# Recognition of a RelE/StbE toxin by a nanobody

Target, a bacterial type II toxin-antitoxin mRNA interferase of the RelE/StbE family: MSLRWTRTALADLDAIFAAIAQDRPRAAERVIMALLSLGGGLLRHPRQGRPGRLHQTRELAAPRLPYVIVYALSPSLIDVETDVTILRVVHGAMRWPPEVPPQ

Starting nanobody (VHH): EVQLVESGGGLVQPGGSLRLSCAASGSFSIIIYKAWYRQAPGKGRELVAGIFIRGTTYYADSVKGRFTISRDNAKNTLYLQMNSLRPEDTAVYYCAFLELLSTDEGVKLYWGQGTLVTVSS

In silico complex, binder last:
Amino acid sequence: MSLRWTRTALADLDAIFAAIAQDRPRAAERVIMALLSLGGGLLRHPRQGRPGRLHQTRELAAPRLPYVIVYALSPSLIDVETDVTILRVVHGAMRWPPEVPPQ
Amino acid sequence: EVQLVESGGGLVQPGGSLRLSCAASGSFSIIIYKAWYRQAPGKGRELVAGIFIRGTTYYADSVKGRFTISRDNAKNTLYLQMNSLRPEDTAVYYCAFLELLSTDEGVKLYWGQGTLVTVSS
């Protein structure tokens, strides 16, 4: 039972902060806090997201925010716990997955 | 247990400069956001400047061009260079670190105790 964010997911959060903070810095802070807390909640309820558009992923839409957390679940071989890996945080209007995955 | 300790505050004349430091001690995993806030008497705490994990910075409009946020990741230290200080910059300045947790809380926000900056003739 573990939760981690990939470097790409952290870069997504950085970009989200940068985009909002130019005009609404207090809102940018609140959005980042909400997204991080929402992602943390996947440890308690790992299957709350819908099956994702990308194979073997799940998607959790943020309440009242135009963002989607894209994540994967991995079963443990030794116990019944599930590992959660947050892969991306994408804007709901963004085309996801991209036509050619980034390297 | 993580502790943040600010230093560098004091009394300065208008037009002067100060450099604030925030030293972090203790053990923590990934700090995704570091920021300076301030609270003037009778007002709420406001974000002054922030720096995100990949280096994106933010500045409040009232301090743009006068204040510079920077960090030394090797020493877990955050800085605020404050130039051309004005009386309205008078406040208690706080640093804050946002830690990414491996728990269902997801994050933890750490605050320092604050350092007073007074800009007066």
């Amino acid at each position: 039972m573990s939760l981690r964010w990939t470097r790409t997911a952290l870069a997504d959060l950085d970009a989200i902060f940068a985009a909002i903070a130019q005009d609404r810095p207090r809102a940018a802070e609140r959005v980042i806090m909400a997204l991080l807390s929402l992602g943390g909640g996947l440890l308690r309820h790992p299957r709350q997201g819908r099956p994702g558009r990308l194979h073997q992923t799940r998607e959790l839409a943020a309440p009242r925010l135009p963002y989607v957390i894209v994540y994967a679940l991995s079963p443990s071989l030794i116990d019944v716990e599930t590992d959660v890996t947050i892969l991306r945080v994408v804007h709901g209007a963004m085309r996801w997955p991209p036509e050619v995955p980034p390297q | 247990e993580v502790q943040l300790v600010e230093s560098g505050g004091g009394l300065v004349q208008p037009g002067g400069s100060l450099r604030l430091s925030c030293a972090a001690s203790g053990s923590f995993s990934i700090i995704i956001y570091k920021a300076w806030y301030r609270q003037a008497p009778g007002k709420g705490r406001e974000l002054v400047a922030g720096i995100f994990i990949r280096g994106t910075t933010y500045y409040a409009d009232s301090v743009k061009g006068r204040f510079t946020i920077s960090r030394d990741n090797a020493k877990n230290t955050l800085y605020l260079q404050m130039n051309s200080l004005r009386p309205e910059d008078t406040a208690v300045y706080y640093c804050a670190f946002l830690e990414l947790l491996s728990t269902d809380e997801g994050v933890k926000l750490y605050w320092g105790q604050g350092t007073l900056v007074t800009v007066s003739s």

The site is mostly helical, with a strand at its edge bearing Leu3 and Trp5. The nanobody's CDR2 loop lies over the target's Leu13, Asp14 and Phe17, its framework meets the target's Glu29, and CDR3 reaches toward the target's Leu36, Leu43 and Arg44. Residues are numbered sequentially along each chain, without an antibody numbering scheme.

All structures and binding effects described here are predicted, not measured. Each trial makes one mutation in the parent sequence, the best design up to that point.

## Loop contacts across the helices and strand

Predicted binding by the F52I variant trails that of the parent sequence. The binder's Phe52, in CDR2, rests against Leu13, Asp14, Phe17 and Ile32 of the target. With isoleucine there, the complex cannot be modelled reliably. Both side chains are hydrophobic, so the broad, flat shape of the ring may matter as well as its nonpolar character.

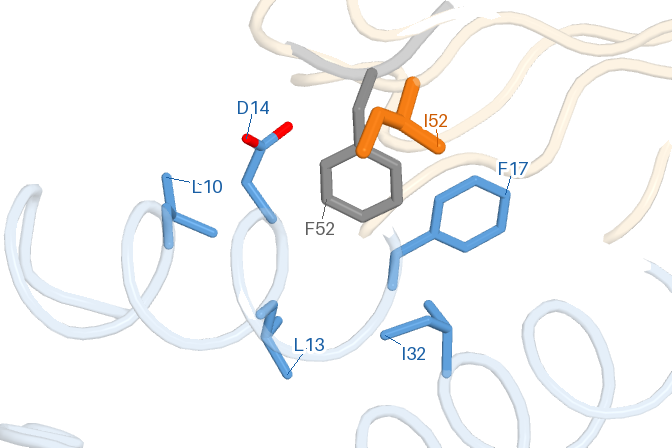
F52I beside target Leu13, Asp14, Phe17 and Ile32, with the old side chain gray, the new one orange and target residues blue. Dashes in these pictures mark polar contacts in a single prediction; only those that persist from model to model count as bonds in the text.

After L100F, the computed affinity for the target is lower. Leu100, in the binder's CDR3, lies against the target's Trp5. An aromatic neighbor might seem to suit phenylalanine, but the variant has no dependable binding geometry. The larger, rigid ring may be hard to accommodate.

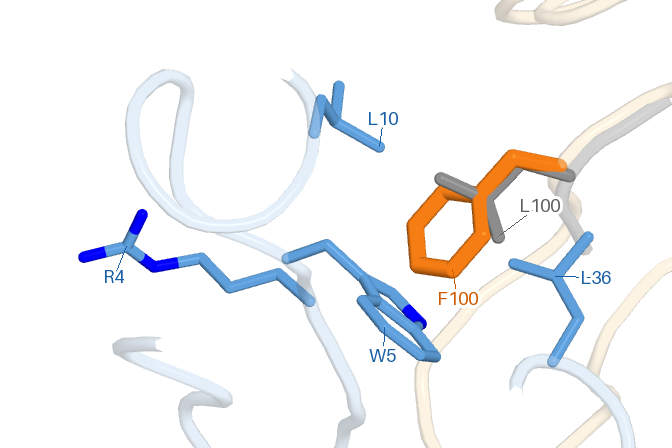
L100F, overlaid on the parent's pose, near target Trp5, Leu10 and Leu36.

Modelled binding with F52K worsens. Lysine could in principle pair with the target's Asp14, but it brings a charge to the largely nonpolar patch that Phe52 covers. No convincing arrangement emerges, and removing the ring probably costs more than any ion pair could repay.

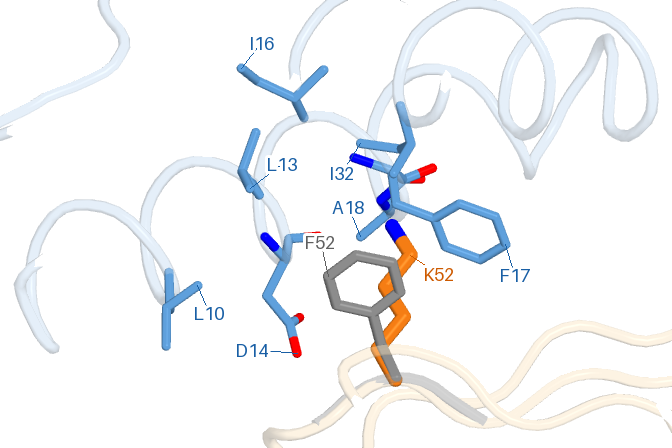
F52K, overlaid on the parent's pose, near target Leu13, Asp14, Phe17 and Ile32.

In models of the complex, the I32E variant binds less favorably than the parent sequence. The binder's own Ile32, in CDR1, contacts the target's Leu36. The variant's placement is uncertain, but a carboxylate beside a leucine would plausibly give up water without finding a polar partner.

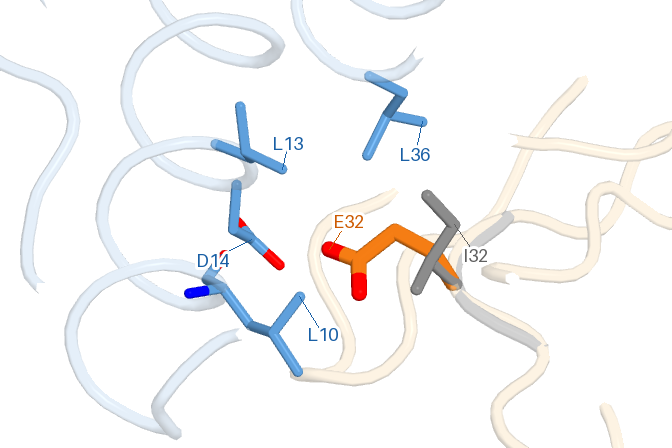
I32E, overlaid on the parent's pose, near target Leu10, Leu13 and Leu36.

Here E105S lowers predicted binding. Glu105 in CDR3 only grazes the target's Ser37, yet the serine variant cannot be positioned with confidence. So faint a contact does not explain the loss. The glutamate's reach and charge may count, since the target's Arg44 lies in the same region.

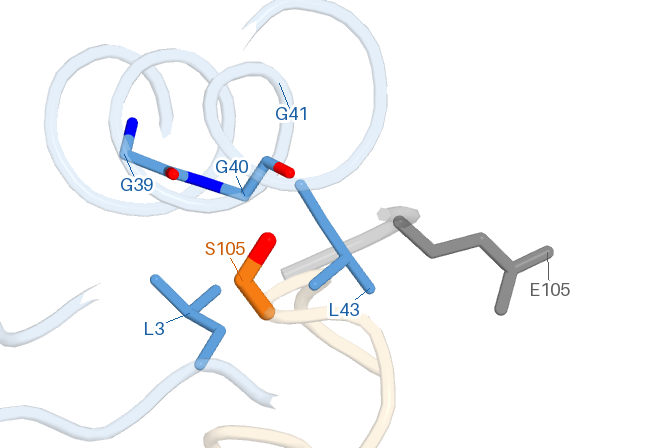
E105S, overlaid on the parent's pose, near target Gly40, Gly41 and Leu43.

## Around the target's Asp14, Leu36 and Phe17

The R54K variant is expected to leave the nanobody about as able to bind the target as before. Arg54 in CDR2 lies against the target's Ala11 and Asp14 and makes a backbone hydrogen bond with Asp14. Lysine preserves these contacts, although its charge sits close to the like charge of the target's Arg7. Either long, basic side chain seems to serve, and the parent sequence keeps arginine.

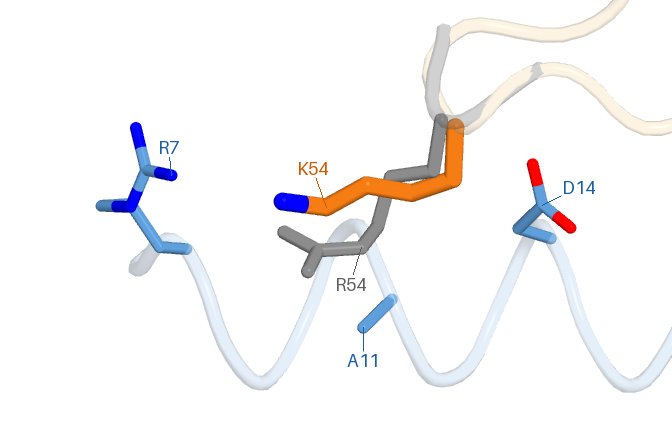
R54K with target Arg7, Ala11 and Asp14.

Predicted binding by the L100I variant far surpasses that of the parent sequence. Where Leu100 meets the target's Trp5, Ile100 settles against the target's Leu36. The binder's Ile32 meanwhile trades its contact with Leu36 for one with the target's Leu13. Isoleucine is the same size as leucine but branches nearer the backbone, which may let the two loops fit this hydrophobic surface more closely. L100I is carried forward.

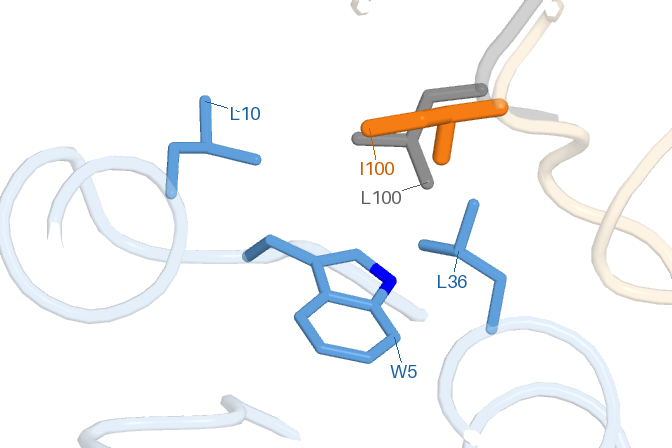
L100I with target Trp5, Leu10 and Leu36.

After L101I, the computed affinity is lower. The same exchange, one residue along CDR3, removes a glancing contact with the target's Leu3 and leaves no lasting one in its place, although the binder's Ile32 regains Leu36. These small shifts do not clearly explain the result, but the benefit of early branching evidently depends on position.

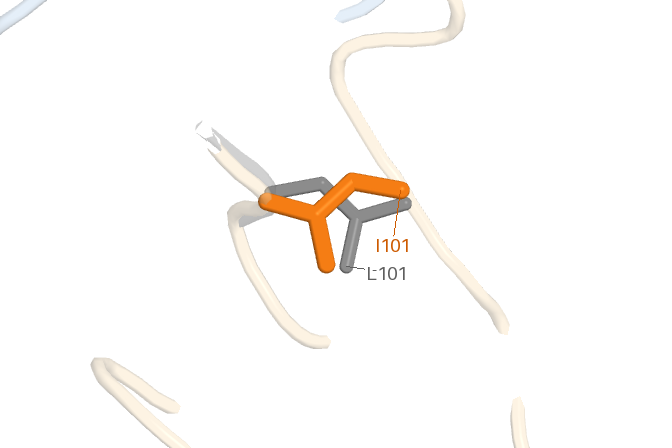
L101I, with no target residue near enough to be drawn.

Modelled binding with R54A worsens. In the current parent sequence, Arg54 touches the target's Ala11 and approaches its Arg7. Alanine removes that unfavorable pairing of charges, contacts the target's Asp14 and hydrogen-bonds to it through the backbone, while the binder's Ile53 gains the target's Leu10. The contact with Ala11 is lost, however. Since lysine is tolerated, length or a positive charge near Asp14 may outweigh the repulsion.

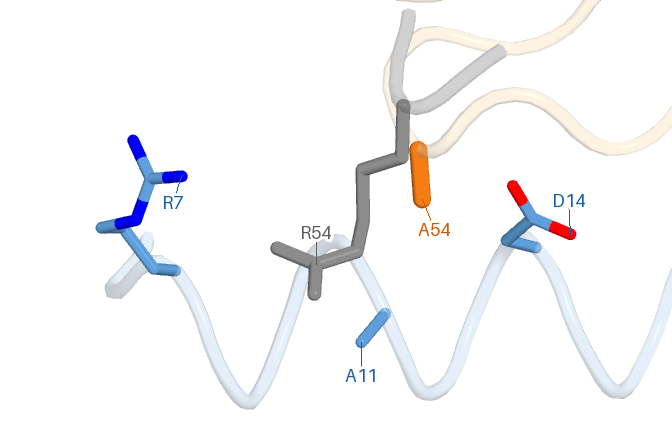
R54A with target Arg7, Ala11 and Asp14.

In the modelled complex, the Y33L variant binds less favorably than the parent sequence. Tyr33 in CDR1 leans on the target's Phe17, whereas leucine makes no persistent contact with the target. The shorter side chain probably cannot span the gap that the aromatic ring fills.

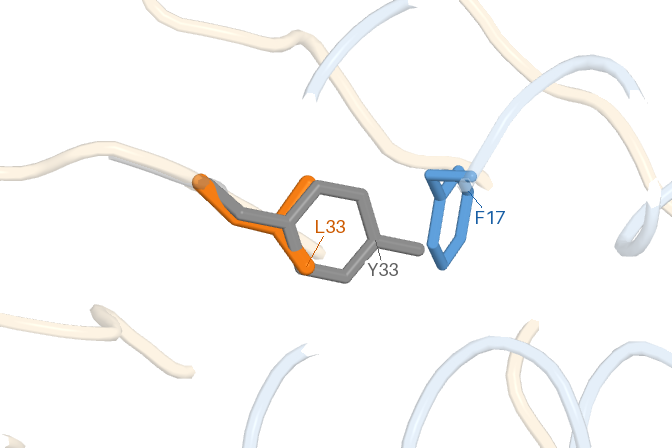
Y33L with target Phe17.

## The CDR3 loop and the Phe17 patch

Here E105D sharply lowers predicted binding. The light touch of the binder's Glu105 on the target's Ser37 gives way to a complex with no reliable geometry. Aspartate keeps the charge but is one methylene shorter. Taken with the serine variant, this suggests that glutamate's length matters, either for reaching the target or for shaping the loop.

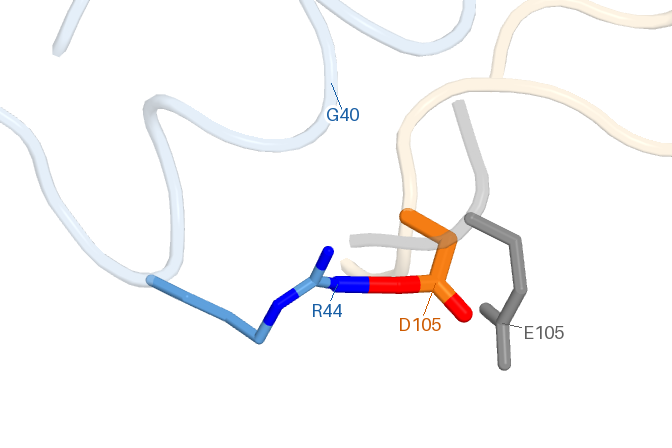
E105D with target Gly40 and Arg44.

The I100E variant is expected to leave the nanobody far less able to bind. The binder's Ile100 provides a hydrocarbon contact with the target's Leu36, and with glutamate no trustworthy binding mode is found. As at binder position 32, a charge appears ill suited to this nonpolar surface.

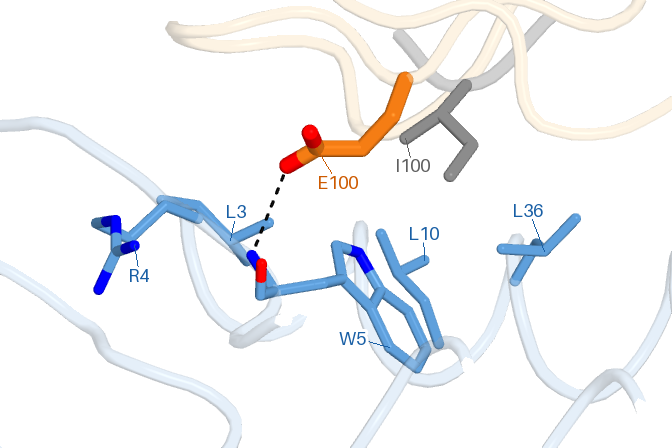
I100E with target Leu3, Trp5, Leu10 and Leu36.

Predicted binding by the F52N variant falls far behind that of the parent sequence. Phe52 now covers the target's Leu13, Asp14 and Phe17, and the asparagine variant has no well-defined placement. A small, polar amide offers neither the ring's area nor its hydrophobicity, which may account for so large a loss.

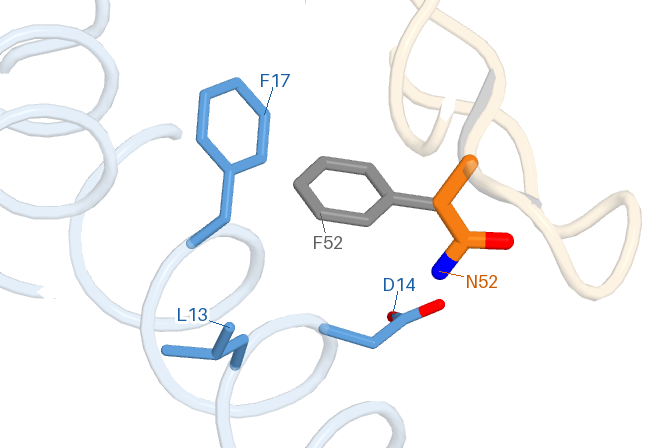
F52N, overlaid on the parent's pose, near target Leu13, Asp14 and Phe17.

After G106L, the computed affinity is much lower. Gly106 in CDR3 skims the target's Leu36, Ser37 and Gly40. Leucine might be expected to add hydrophobic contact, but the resulting model is unreliable. The loop may pass too close to the helix to admit a side chain.

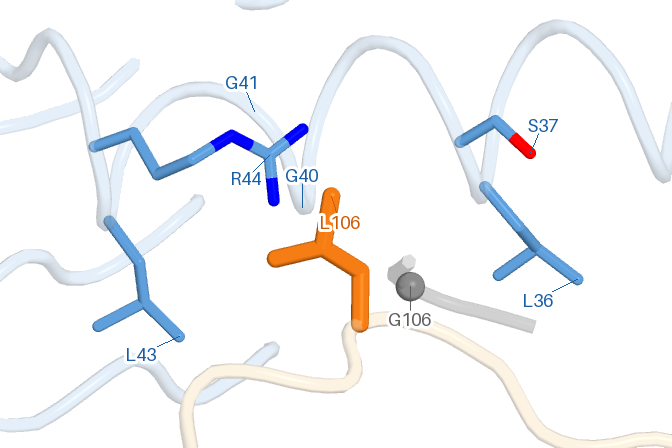
G106L with target Leu36, Ser37, Gly40 and Arg44.

Modelled binding with G106N also worsens greatly. Asparagine could offer a hydrogen bond to the target's Ser37, one of the residues that glycine brushes, but again no dependable arrangement results. Similar losses with polar and nonpolar replacements point to limited space, or to a backbone conformation that favors glycine.

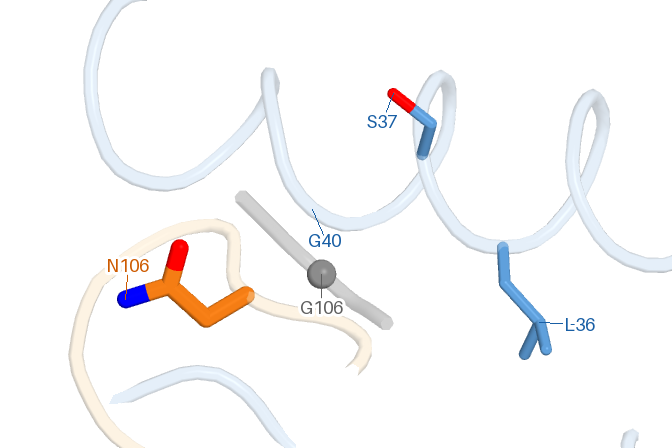
G106N with target Leu36, Ser37 and Gly40.

In models of the complex, the D104P variant binds far more favorably than the parent sequence. Asp104 in CDR3 touches the target's Arg44 and forms a salt bridge with it. Proline gives up the bridge and lies against both Arg44 and the target's Leu43. An exposed ion pair often contributes little because water competes for both charges. Proline's ring adds nonpolar contact and may also hold the loop in a suitable shape. D104P joins L100I in the parent sequence.

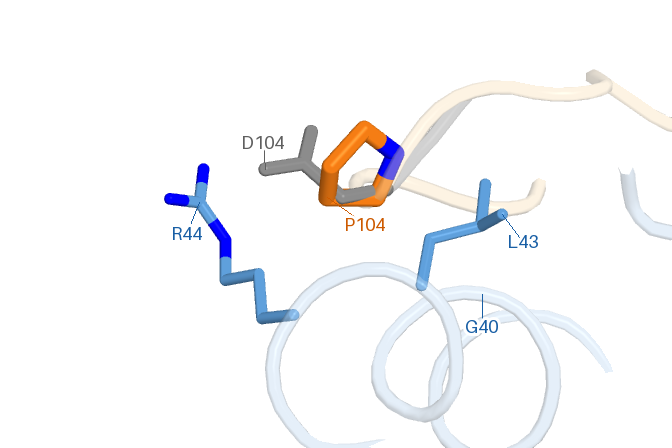
D104P with target Gly40, Leu43 and Arg44.

## CDR2 at Asp14 and CDR3 at Leu43

Here F52Y lowers predicted binding. In this parent sequence, Phe52 contacts the target's Asp14, Phe17 and Ile32, and tyrosine retains only Asp14. Elsewhere, the binder's Ile32 picks up the target's Leu10, and its Tyr58 hydrogen-bonds to the backbone of the target's Ala21, without making up the difference. The added hydroxyl may keep the ring from seating in the nonpolar patch.

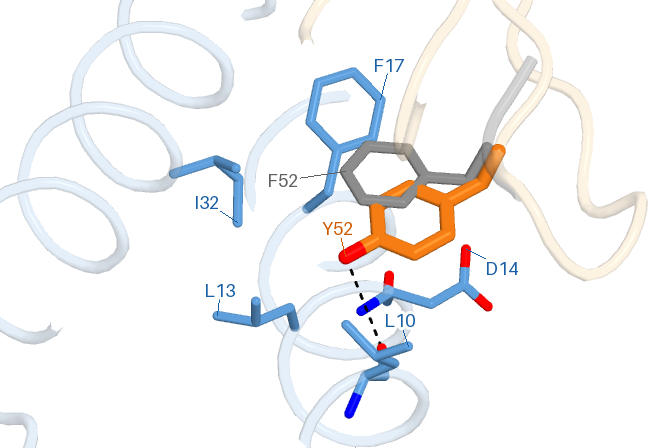
F52Y with target Asp14, Phe17 and Ile32.

The I53R variant is expected to leave the nanobody better able to bind. Ile53 in CDR2 has no consistent contact with the target. Arginine lies along the target's Leu10 and Asp14, hydrogen-bonds to the Leu10 backbone and forms a salt bridge with Asp14. Its hydrocarbon stem and charged tip suit this pairing of a nonpolar and an acidic residue.

The rest of the interface adjusts too. The binder's Leu47 gains the target's Arg26, and its Tyr58 both touches and hydrogen-bonds to the target's Glu29. The binder's Ile32, Tyr33 and Arg54 lose their contacts with Leu13, Phe17 and Ala11, respectively. The gain may therefore reflect this wider shift as well as the new ion pair. I53R is carried forward.

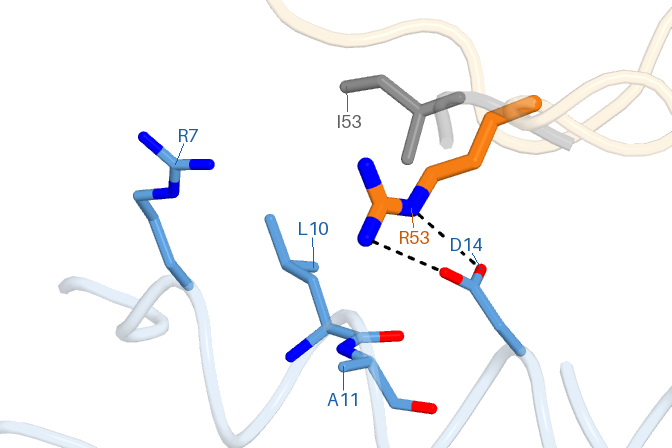
I53R with target Arg7, Leu10, Ala11 and Asp14.

Predicted binding by the T103I variant trails far behind that of the parent sequence. Thr103 in CDR3 makes only marginal contact with the target's Gly40 and Leu43, and the isoleucine variant cannot be placed reliably. The contacts give no clear cause, though extra bulk or the missing hydroxyl could disturb the loop.

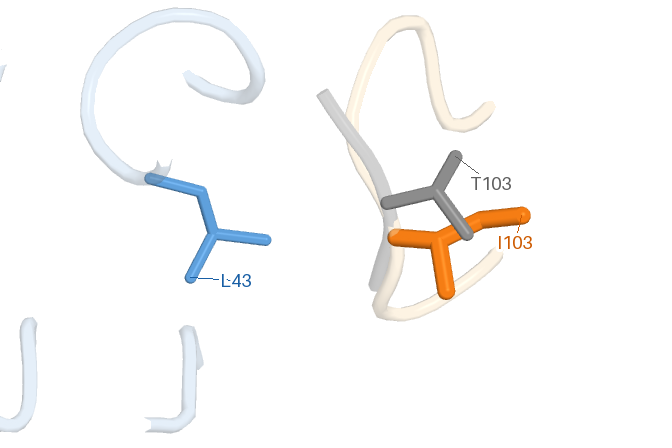
T103I with target Leu43.

## The assembled interface

The best design carries I53R/L100I/D104P. It is predicted to bind far better than the starting nanobody, and its interface is modelled with confidence.

Final sequence: EVQLVESGGGLVQPGGSLRLSCAASGSFSIIIYKAWYRQAPGKGRELVAGIFRRGTTYYADSVKGRFTISRDNAKNTLYLQMNSLRPEDTAVYYCAFLEILSTPEGVKLYWGQGTLVTVSS

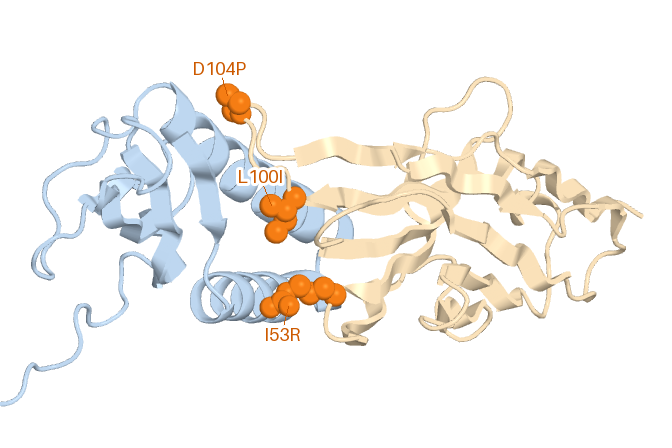
The final complex, with the target pale blue, the binder pale orange and side chains that differ from the start shown as orange spheres.

The predictions favor a binder that covers two hydrophobic areas of this target. The patch formed by Leu13, Phe17 and Ile32 prefers phenylalanine at binder position 52 over aliphatic, charged, polar or hydroxylated alternatives. The target's Leu36 is met by the binder's Ile32, Ile100 and Val107. Position 100 does best with a compact, early-branching side chain, and glutamate is disfavored at both 32 and 100.

Polar contacts surround these areas. The models favor arginine at binder position 53, facing the target's Asp14, and a long basic residue at 54. Tyrosine is preferred to leucine at 33. It lies against the target's Glu29, to which the binder's Tyr37 and Tyr58 form hydrogen bonds.

In CDR3, the predictions favor proline at 104 against the target's Leu43 and Arg44, and glutamate at 105, which forms the salt bridge to Arg44 in the final model. The binder's Ser102 hydrogen-bonds to the backbone of the target's Leu3. Leu101, Thr103 and Gly106 are best retained, although they scarcely touch the target. The changes to avoid in this loop are shortening Glu105, placing isoleucine at 101 or 103, and adding a side chain at 106.